Designing a minibinder for a Nitrospinota glutaredoxin

The target is glutaredoxin from Nitrospinota: MKSISLIYSSSCPNYKPTRQMLEEIGLAFIEINQDDLHEGCFGKNFSSPTVLVDNDIVIFGGETDSSEGACTTNLPDNEELRNLLSGLT

The starting design is a 94-residue minibinder: KKERRKKNRIIARFFRKLGDFELFYEFEELLWNTAEEFVEKTKKSKKKAMDFYDKLISISADMIEKNPGMDARELLKEMIEAIKKAFEEEVALN

Predicted complex (target, then binder):
Amino acid sequence: MKSISLIYSSSCPNYKPTRQMLEEIGLAFIEINQDDLHEGCFGKNFSSPTVLVDNDIVIFGGETDSSEGACTTNLPDNEELRNLLSGLT
Amino acid sequence: KKERRKKNRIIARFFRKLGDFELFYEFEELLWNTAEEFVEKTKKSKKKAMDFYDKLISISADMIEKNPGMDARELLKEMIEAIKKAFEEEVALN
């Protein structure tokens, strides 16, 4: 079974359109709020927003070395996101 | 920090093999709560919480790397037991 994780921080509010798009697509997903994570957690290493499949495959976003809570650029629109996730349902 | 990221990737991939990705995040919470409980019980500093968390991460990653042929559900049970044992031993020493 494939799982989708939405990793985000409130300091980069562009996650809200991403969350809306995931809801409209109708795929179940796990929300990981970086504001609640400790410094050493796996999810702390990603830009906001990042979408992962199976905690491994980056759909968009990605890991960053920045300690400043990097914001993801070049967010997919609804059509692009559907294409990126097309194999999951 | 690079060493922690590598160990976190090892652990994340292990939970991919289990097929239970929510359990990975619960496991991370367990490790951190264990480290916080340690410093609370021993009256140690907040920096010591991160040090012990790093130790728990290392124990977990080492067990995964040293047991590649072990059933993943059995290994997870042993990892949790090792974490509990490490907590009890660390508290007893402090």

Every structure here is predicted, and every verdict on binding is inferred from those models, not measured.

1. With the starting design as our reference, does the binder change Y53→Q strengthen or weaken the complex? Prediction: It weakens it. Y53, on the binder's third helix, rests against G40 in a target loop, and with glutamine there the complex cannot be modelled reliably. Glycine leaves its backbone exposed, so a broad, flat ring may cover it better than a flexible amide does.

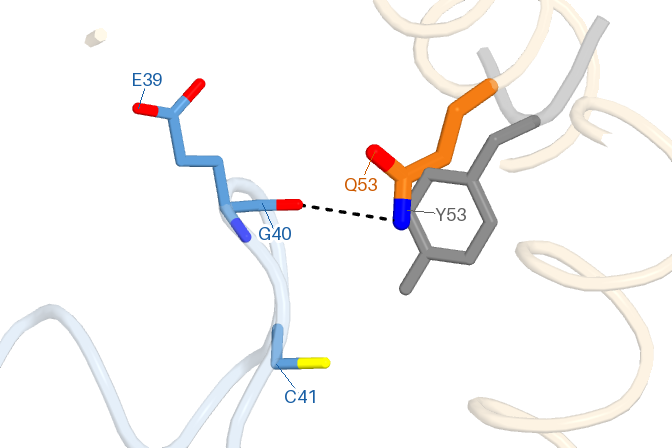
Y53→Q near target E39, G40 and C41, with the old side chain gray, the new one orange and target residues blue. Only one of the repeated predictions is pictured each time, with dashes for its possible hydrogen bonds; only those that persist from model to model count as bonds in the text.

2. Is the R9→I variant affinity-enhancing, affinity-reducing or neutral? Prediction: Neutral. R9, on the binder's first helix, forms a salt bridge with target E63, whereas isoleucine only grazes target F42 and E63. Elsewhere, binder Y25 gains a hydrogen bond to target S5, and binder M50 meets target G40. The salt bridge seems dispensable, or these gains offset its loss.

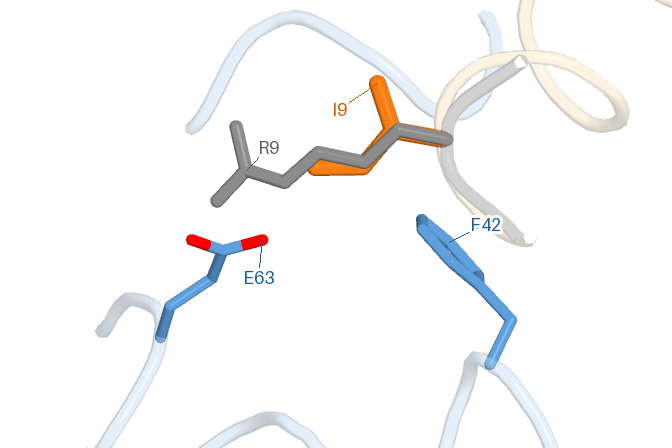
R9→I with target F42 and E63.

3. Would ordering R9→K give us a better binder? Prediction: No, an equivalent one. Lysine keeps the positive charge and the salt bridge to target E63, so the interface has little reason to change.

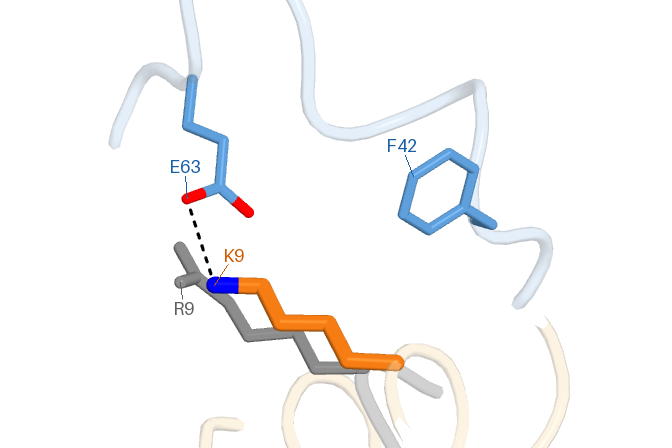
R9→K beside target F42 and E63.

4. Does F21→K strengthen or weaken the complex? Prediction: It weakens it. F21, on the binder's second helix, lies against target S3, D54 and N55. The lysine variant finds no dependable placement. A long, charged side chain may fit this spot poorly, even with an aspartate nearby.

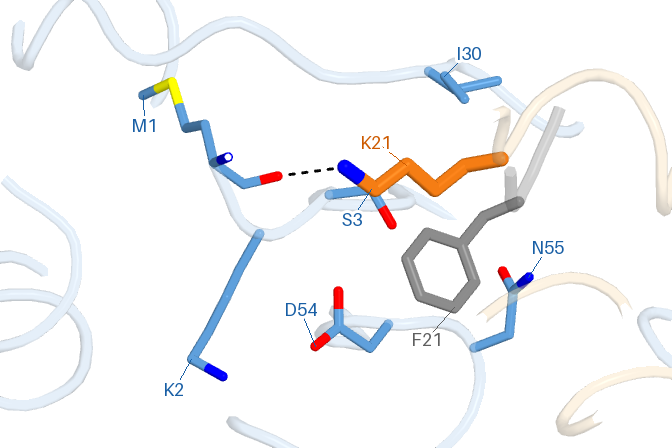
F21→K with target S3, I30, D54 and N55.

5. Should we class A12→N/E28→K as affinity-enhancing, affinity-reducing or neutral? Prediction: Affinity-reducing. In the reference, binder A12 touches target F42, while binder E28 lies against target C41 and hydrogen-bonds to the F42 backbone. The variant's docking is uncertain. Asparagine could crowd the ring, and lysine cannot accept a hydrogen bond, but we cannot separate their effects.

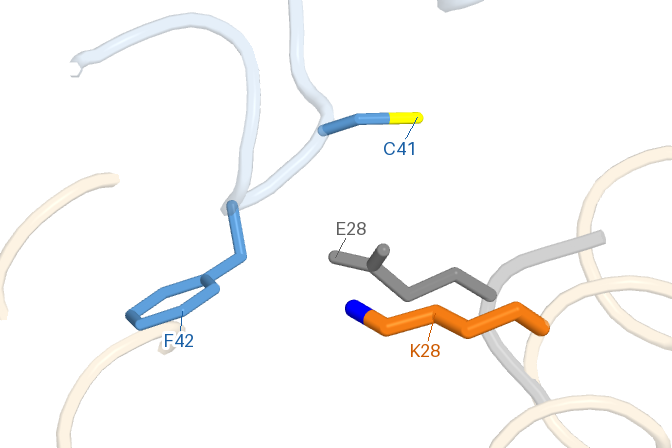
E28→K near target C41 and F42, with the variant laid onto the earlier design's pose.

6. Would E28→I be a better binder to order? Prediction: No, a worse one. No trustworthy complex emerges. Isoleucine could in principle pack against target C41, but it cannot replace glutamate's hydrogen bond to the target F42 backbone, which suggests that this position needs a polar tip.

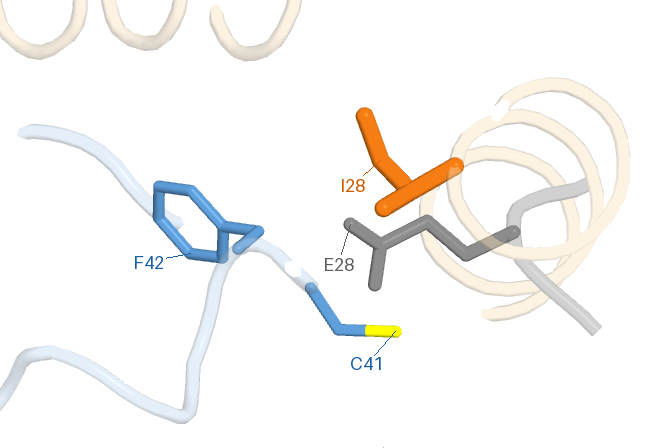
E28→I with target C41 and F42.

7. Does Y25→L make the complex stronger or weaker? Prediction: Neither. Y25, on the binder's second helix, contacts target I32 and N55 and hydrogen-bonds to the latter. Leucine only brushes target I30 and I32. Binder F21, however, moves from target S3 and D54 onto those strand isoleucines, perhaps making up the difference.

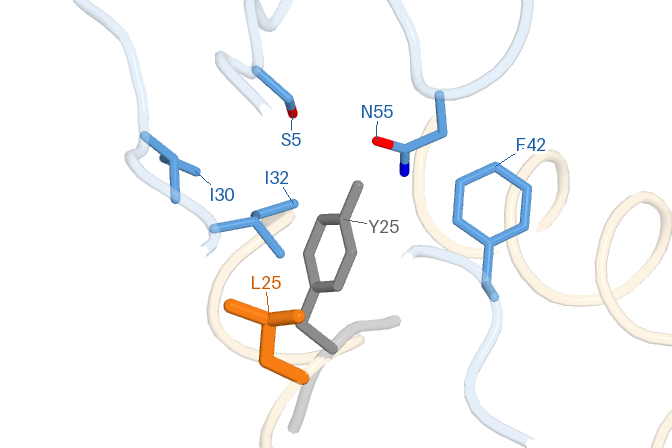
Y25→L with target S5, I30, I32, F42 and N55.

8. Is F24→Y affinity-enhancing, affinity-reducing or neutral? Prediction: Affinity-reducing. F24, also on the binder's second helix, packs against target F42. Adding just a hydroxyl leaves the model without a convincing bound arrangement. The site may have no room for that group, or may bury it at a cost.

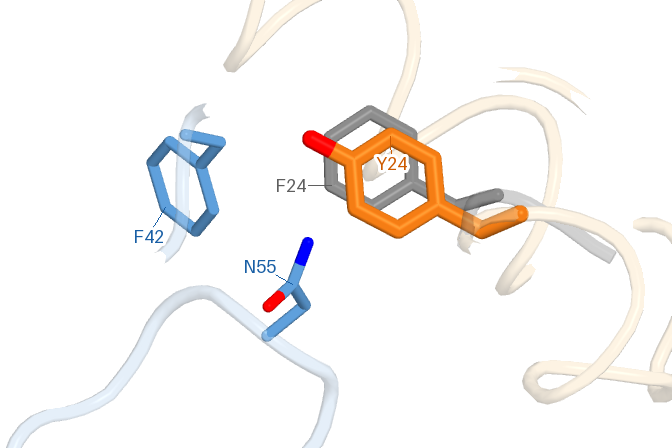
F24→Y with target F42 and N55.

9. Would we get a better binder by ordering E22→F? Prediction: No, a comparable one. Phenylalanine rests on target I30, as glutamate does, while binder Y25 loses its packing against target N55. A hydrophobic ring might seem a natural partner for isoleucine, but it brings no net gain.

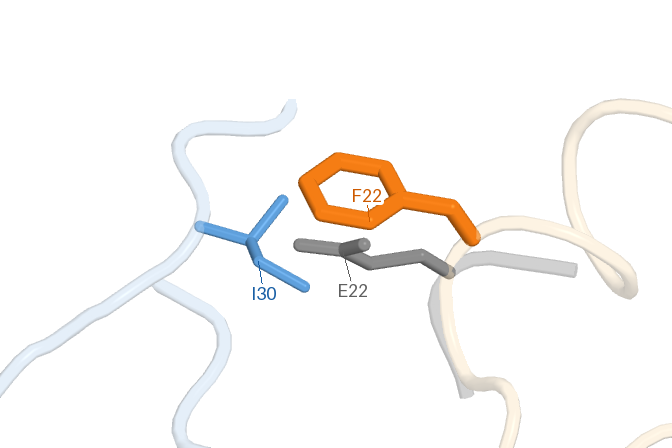
E22→F with target I30.

10. Does F24→S tighten or loosen the complex? Prediction: It loosens it. Serine is probably too small and polar to replace the ring against target F42, and the binder's placement becomes doubtful. Together with the tyrosine result, this suggests a need for nonpolar bulk.

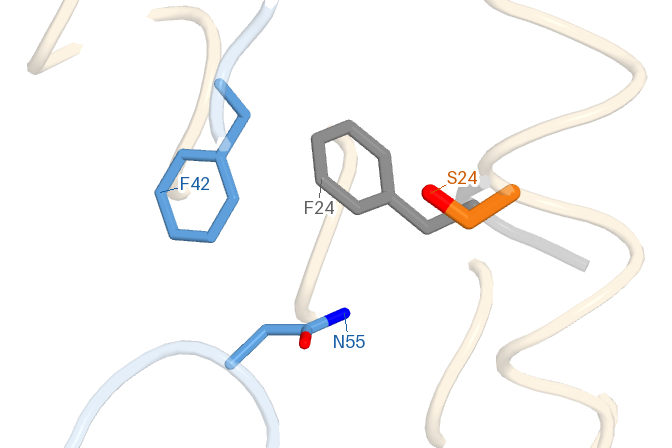
F24→S beside target F42 and N55.

11. Does N8→Q count as affinity-enhancing, affinity-reducing or neutral? Prediction: Affinity-enhancing. N8, on the binder's first helix, hydrogen-bonds to the target G40 backbone and touches target F42. Glutamine keeps these contacts and adds a hydrogen bond to target N45, plausibly through its longer reach. Binder R5 also gains a salt bridge to target E63. This design becomes the reference.

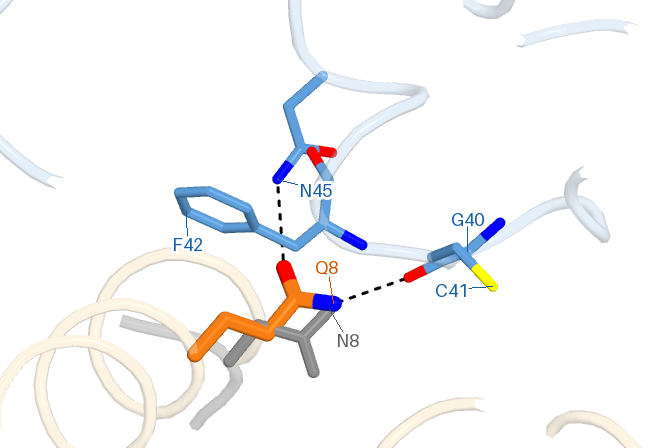
N8→Q with target G40, C41, F42 and N45.

12. Would ordering R5→L improve on the binder we now have? Prediction: No, it is equivalent. Binder R5 touches target N45, pairs with target E63 and hydrogen-bonds to the target T64 backbone. Leucine trades the polar bonds for packing on target F42, N45 and E63. Binder R9 gains a salt bridge to target D56, while binder F21 leaves target N55. The exchanges appear to balance, and we keep arginine.

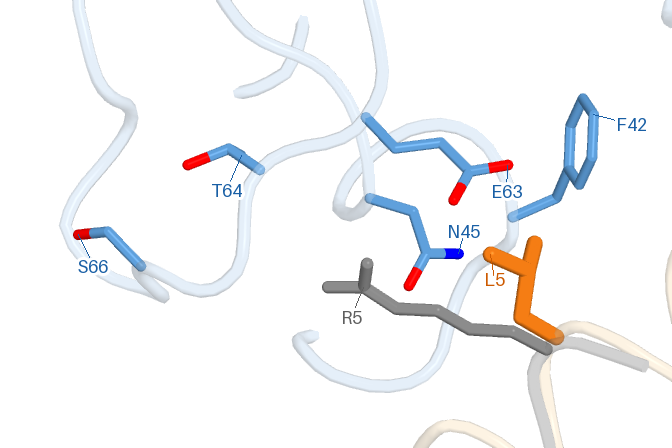
R5→L with target F42, N45, E63 and T64.

13. Does R16→T/E28→Q strengthen or weaken the complex? Prediction: It strengthens it. In the reference, R16 on the binder's first helix simply leans on target D54. Threonine keeps that contact and hydrogen-bonds to the D54 backbone and to target N55. Binder Q28 retains glutamate's contact with target C41 and its bond to the target F42 backbone, so a charge seems unnecessary there. Nearby, binder Y25 gives up its bond to target N55 and settles against target L37 and C41, and binder F21 shifts from target D54 to I30. We cannot credit either change alone, and both enter the reference.

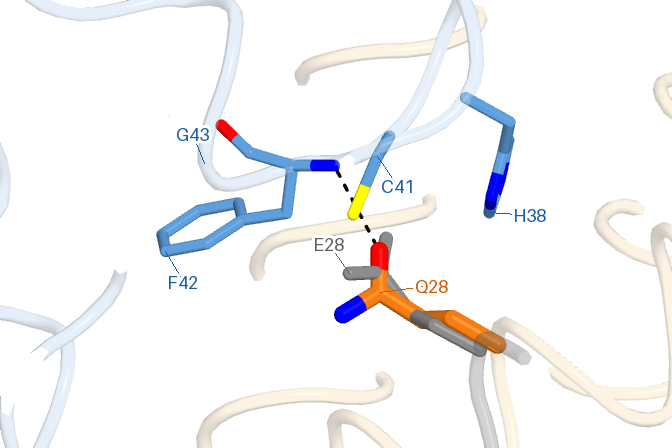
E28→Q with target H38, C41, F42 and G43.

14. On this reference, is F24→Y affinity-enhancing, affinity-reducing or neutral? Prediction: Strongly affinity-reducing. Binder F24 packs on target F42 and N55, whereas tyrosine instead hydrogen-bonds to the F42 backbone. Binder R9 and A12 gain contact with target F42, but binder Q8 loses its bond to target N45, T16 its bond to the target D54 backbone, and E22 its contact with target I30. Accommodating the hydroxyl seems to cost more than the new bond repays.

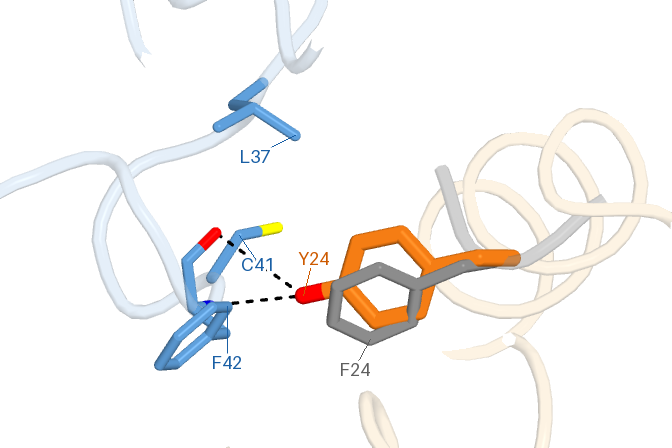
F24→Y near target L37, C41 and F42, with the old binder laid onto the new pose.

15. Would ordering E22→M get us a better binder? Prediction: Yes, a better one. Methionine lies against target I30 just as glutamate does, so the contacts alone do not explain the gain. Since phenylalanine made no difference in an earlier background, a flexible nonpolar chain may suit this strand better than a charge or a rigid ring. M22 joins the reference.

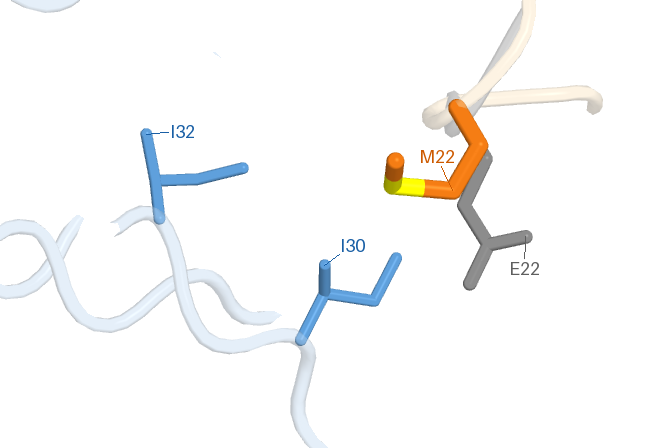
E22→M with target I30 and I32.

16. Does F21→T make the complex stronger or weaker? Prediction: Stronger. Binder F21 packs on target S3 and I30. Threonine keeps the I30 contact and hydrogen-bonds to target S3 and N55. Binder T16 also shows a bond to N55 that is missing from the preceding model, while binder F24 loses touch with N55. Unlike lysine, threonine is compact and uncharged, and its methyl and hydroxyl seem to match this partly greasy, partly polar patch. We carry it forward.

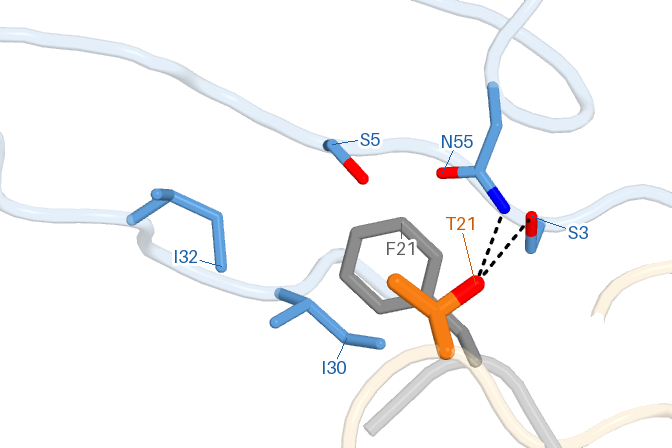
F21→T with target S3, S5, I30, I32 and N55.

17. Would you call Y53→H affinity-enhancing, affinity-reducing or neutral? Prediction: Affinity-reducing, by a wide margin. Binder Y53 now covers target H38 and G40 and hydrogen-bonds to H38. Histidine scarcely reaches G40, and the binder shifts on the target. Binder R9 and A12 find target D56 and N55, respectively, but binder R5 and Q8 lose their bonds to the backbones of target T64 and G40. Like glutamine, the smaller ring apparently cannot stand in for tyrosine at this loop.

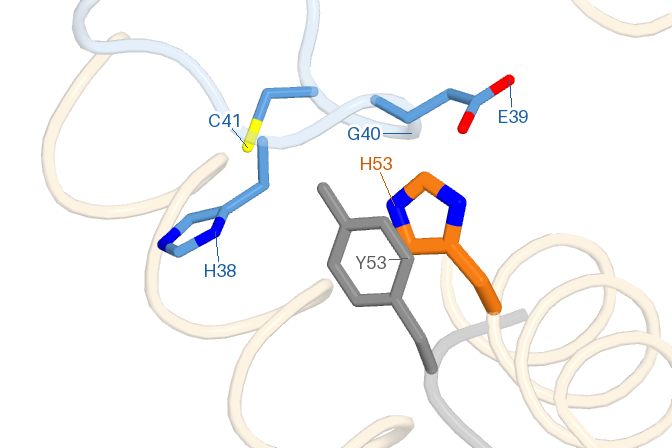
Y53→H with target H38, E39, G40 and C41.

18. Would ordering E29→D give us a better binder? Prediction: No, an equivalent one. E29, on the binder's second helix, hydrogen-bonds to target H38, and the shorter aspartate does the same. Either length seems to serve, and the reference keeps glutamate.

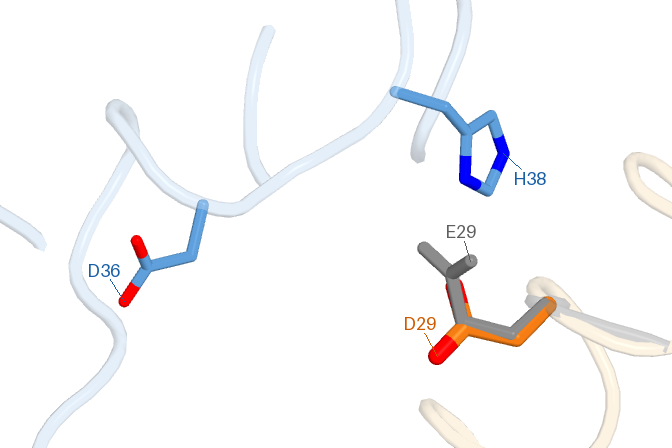
E29→D with target D36 and H38.

The best design overall is design 16, carrying N8→Q/R16→T/F21→T/E22→M/E28→Q. It is predicted to bind far better than the starting design, and its interface is modelled with confidence.

Its sequence is: KKERRKKQRIIARFFTKLGDTMLFYEFQELLWNTAEEFVEKTKKSKKKAMDFYDKLISISADMIEKNPGMDARELLKEMIEAIKKAFEEEVALN

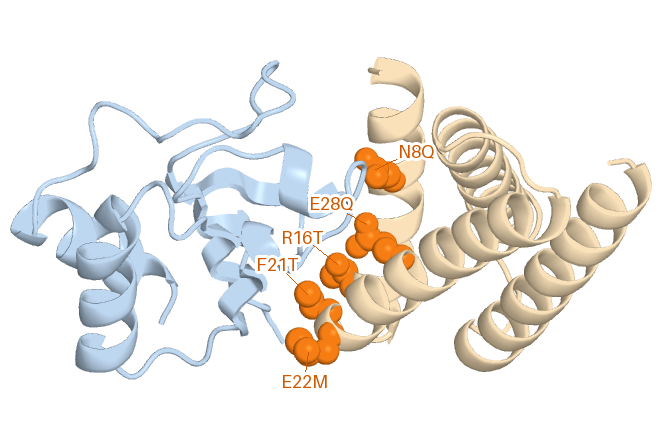
The whole final complex, with the target pale blue, the binder pale orange and side chains that differ from the start as orange spheres.

What does this target want from a binder? The predictions favor close contact with its stretch from H38 to F42. Binder F24 supplies a nonpolar ring against target F42, with the small A12 alongside. Binder Y53 supplies a large ring and a hydroxyl at target H38 and G40, flanked by W32 and M50, whose roles are untested. Binder Q8 and Q28 offer long polar side chains that bond to the target's backbone.

Around target S3, D54 and N55, the models favor short hydroxyl side chains: threonine at binder position 21, and at 16, though that change appears only together with Q28. Against target I30, they favor methionine at binder position 22. Binder positions 5, 9, 25 and 29 tolerate the replacements tried, and the salt bridges to target E63 look individually dispensable.

The predictions argue against tyrosine or serine at binder position 24, glutamine or histidine at 53, lysine at 21, isoleucine at 28, and the pairing of N12 with K28.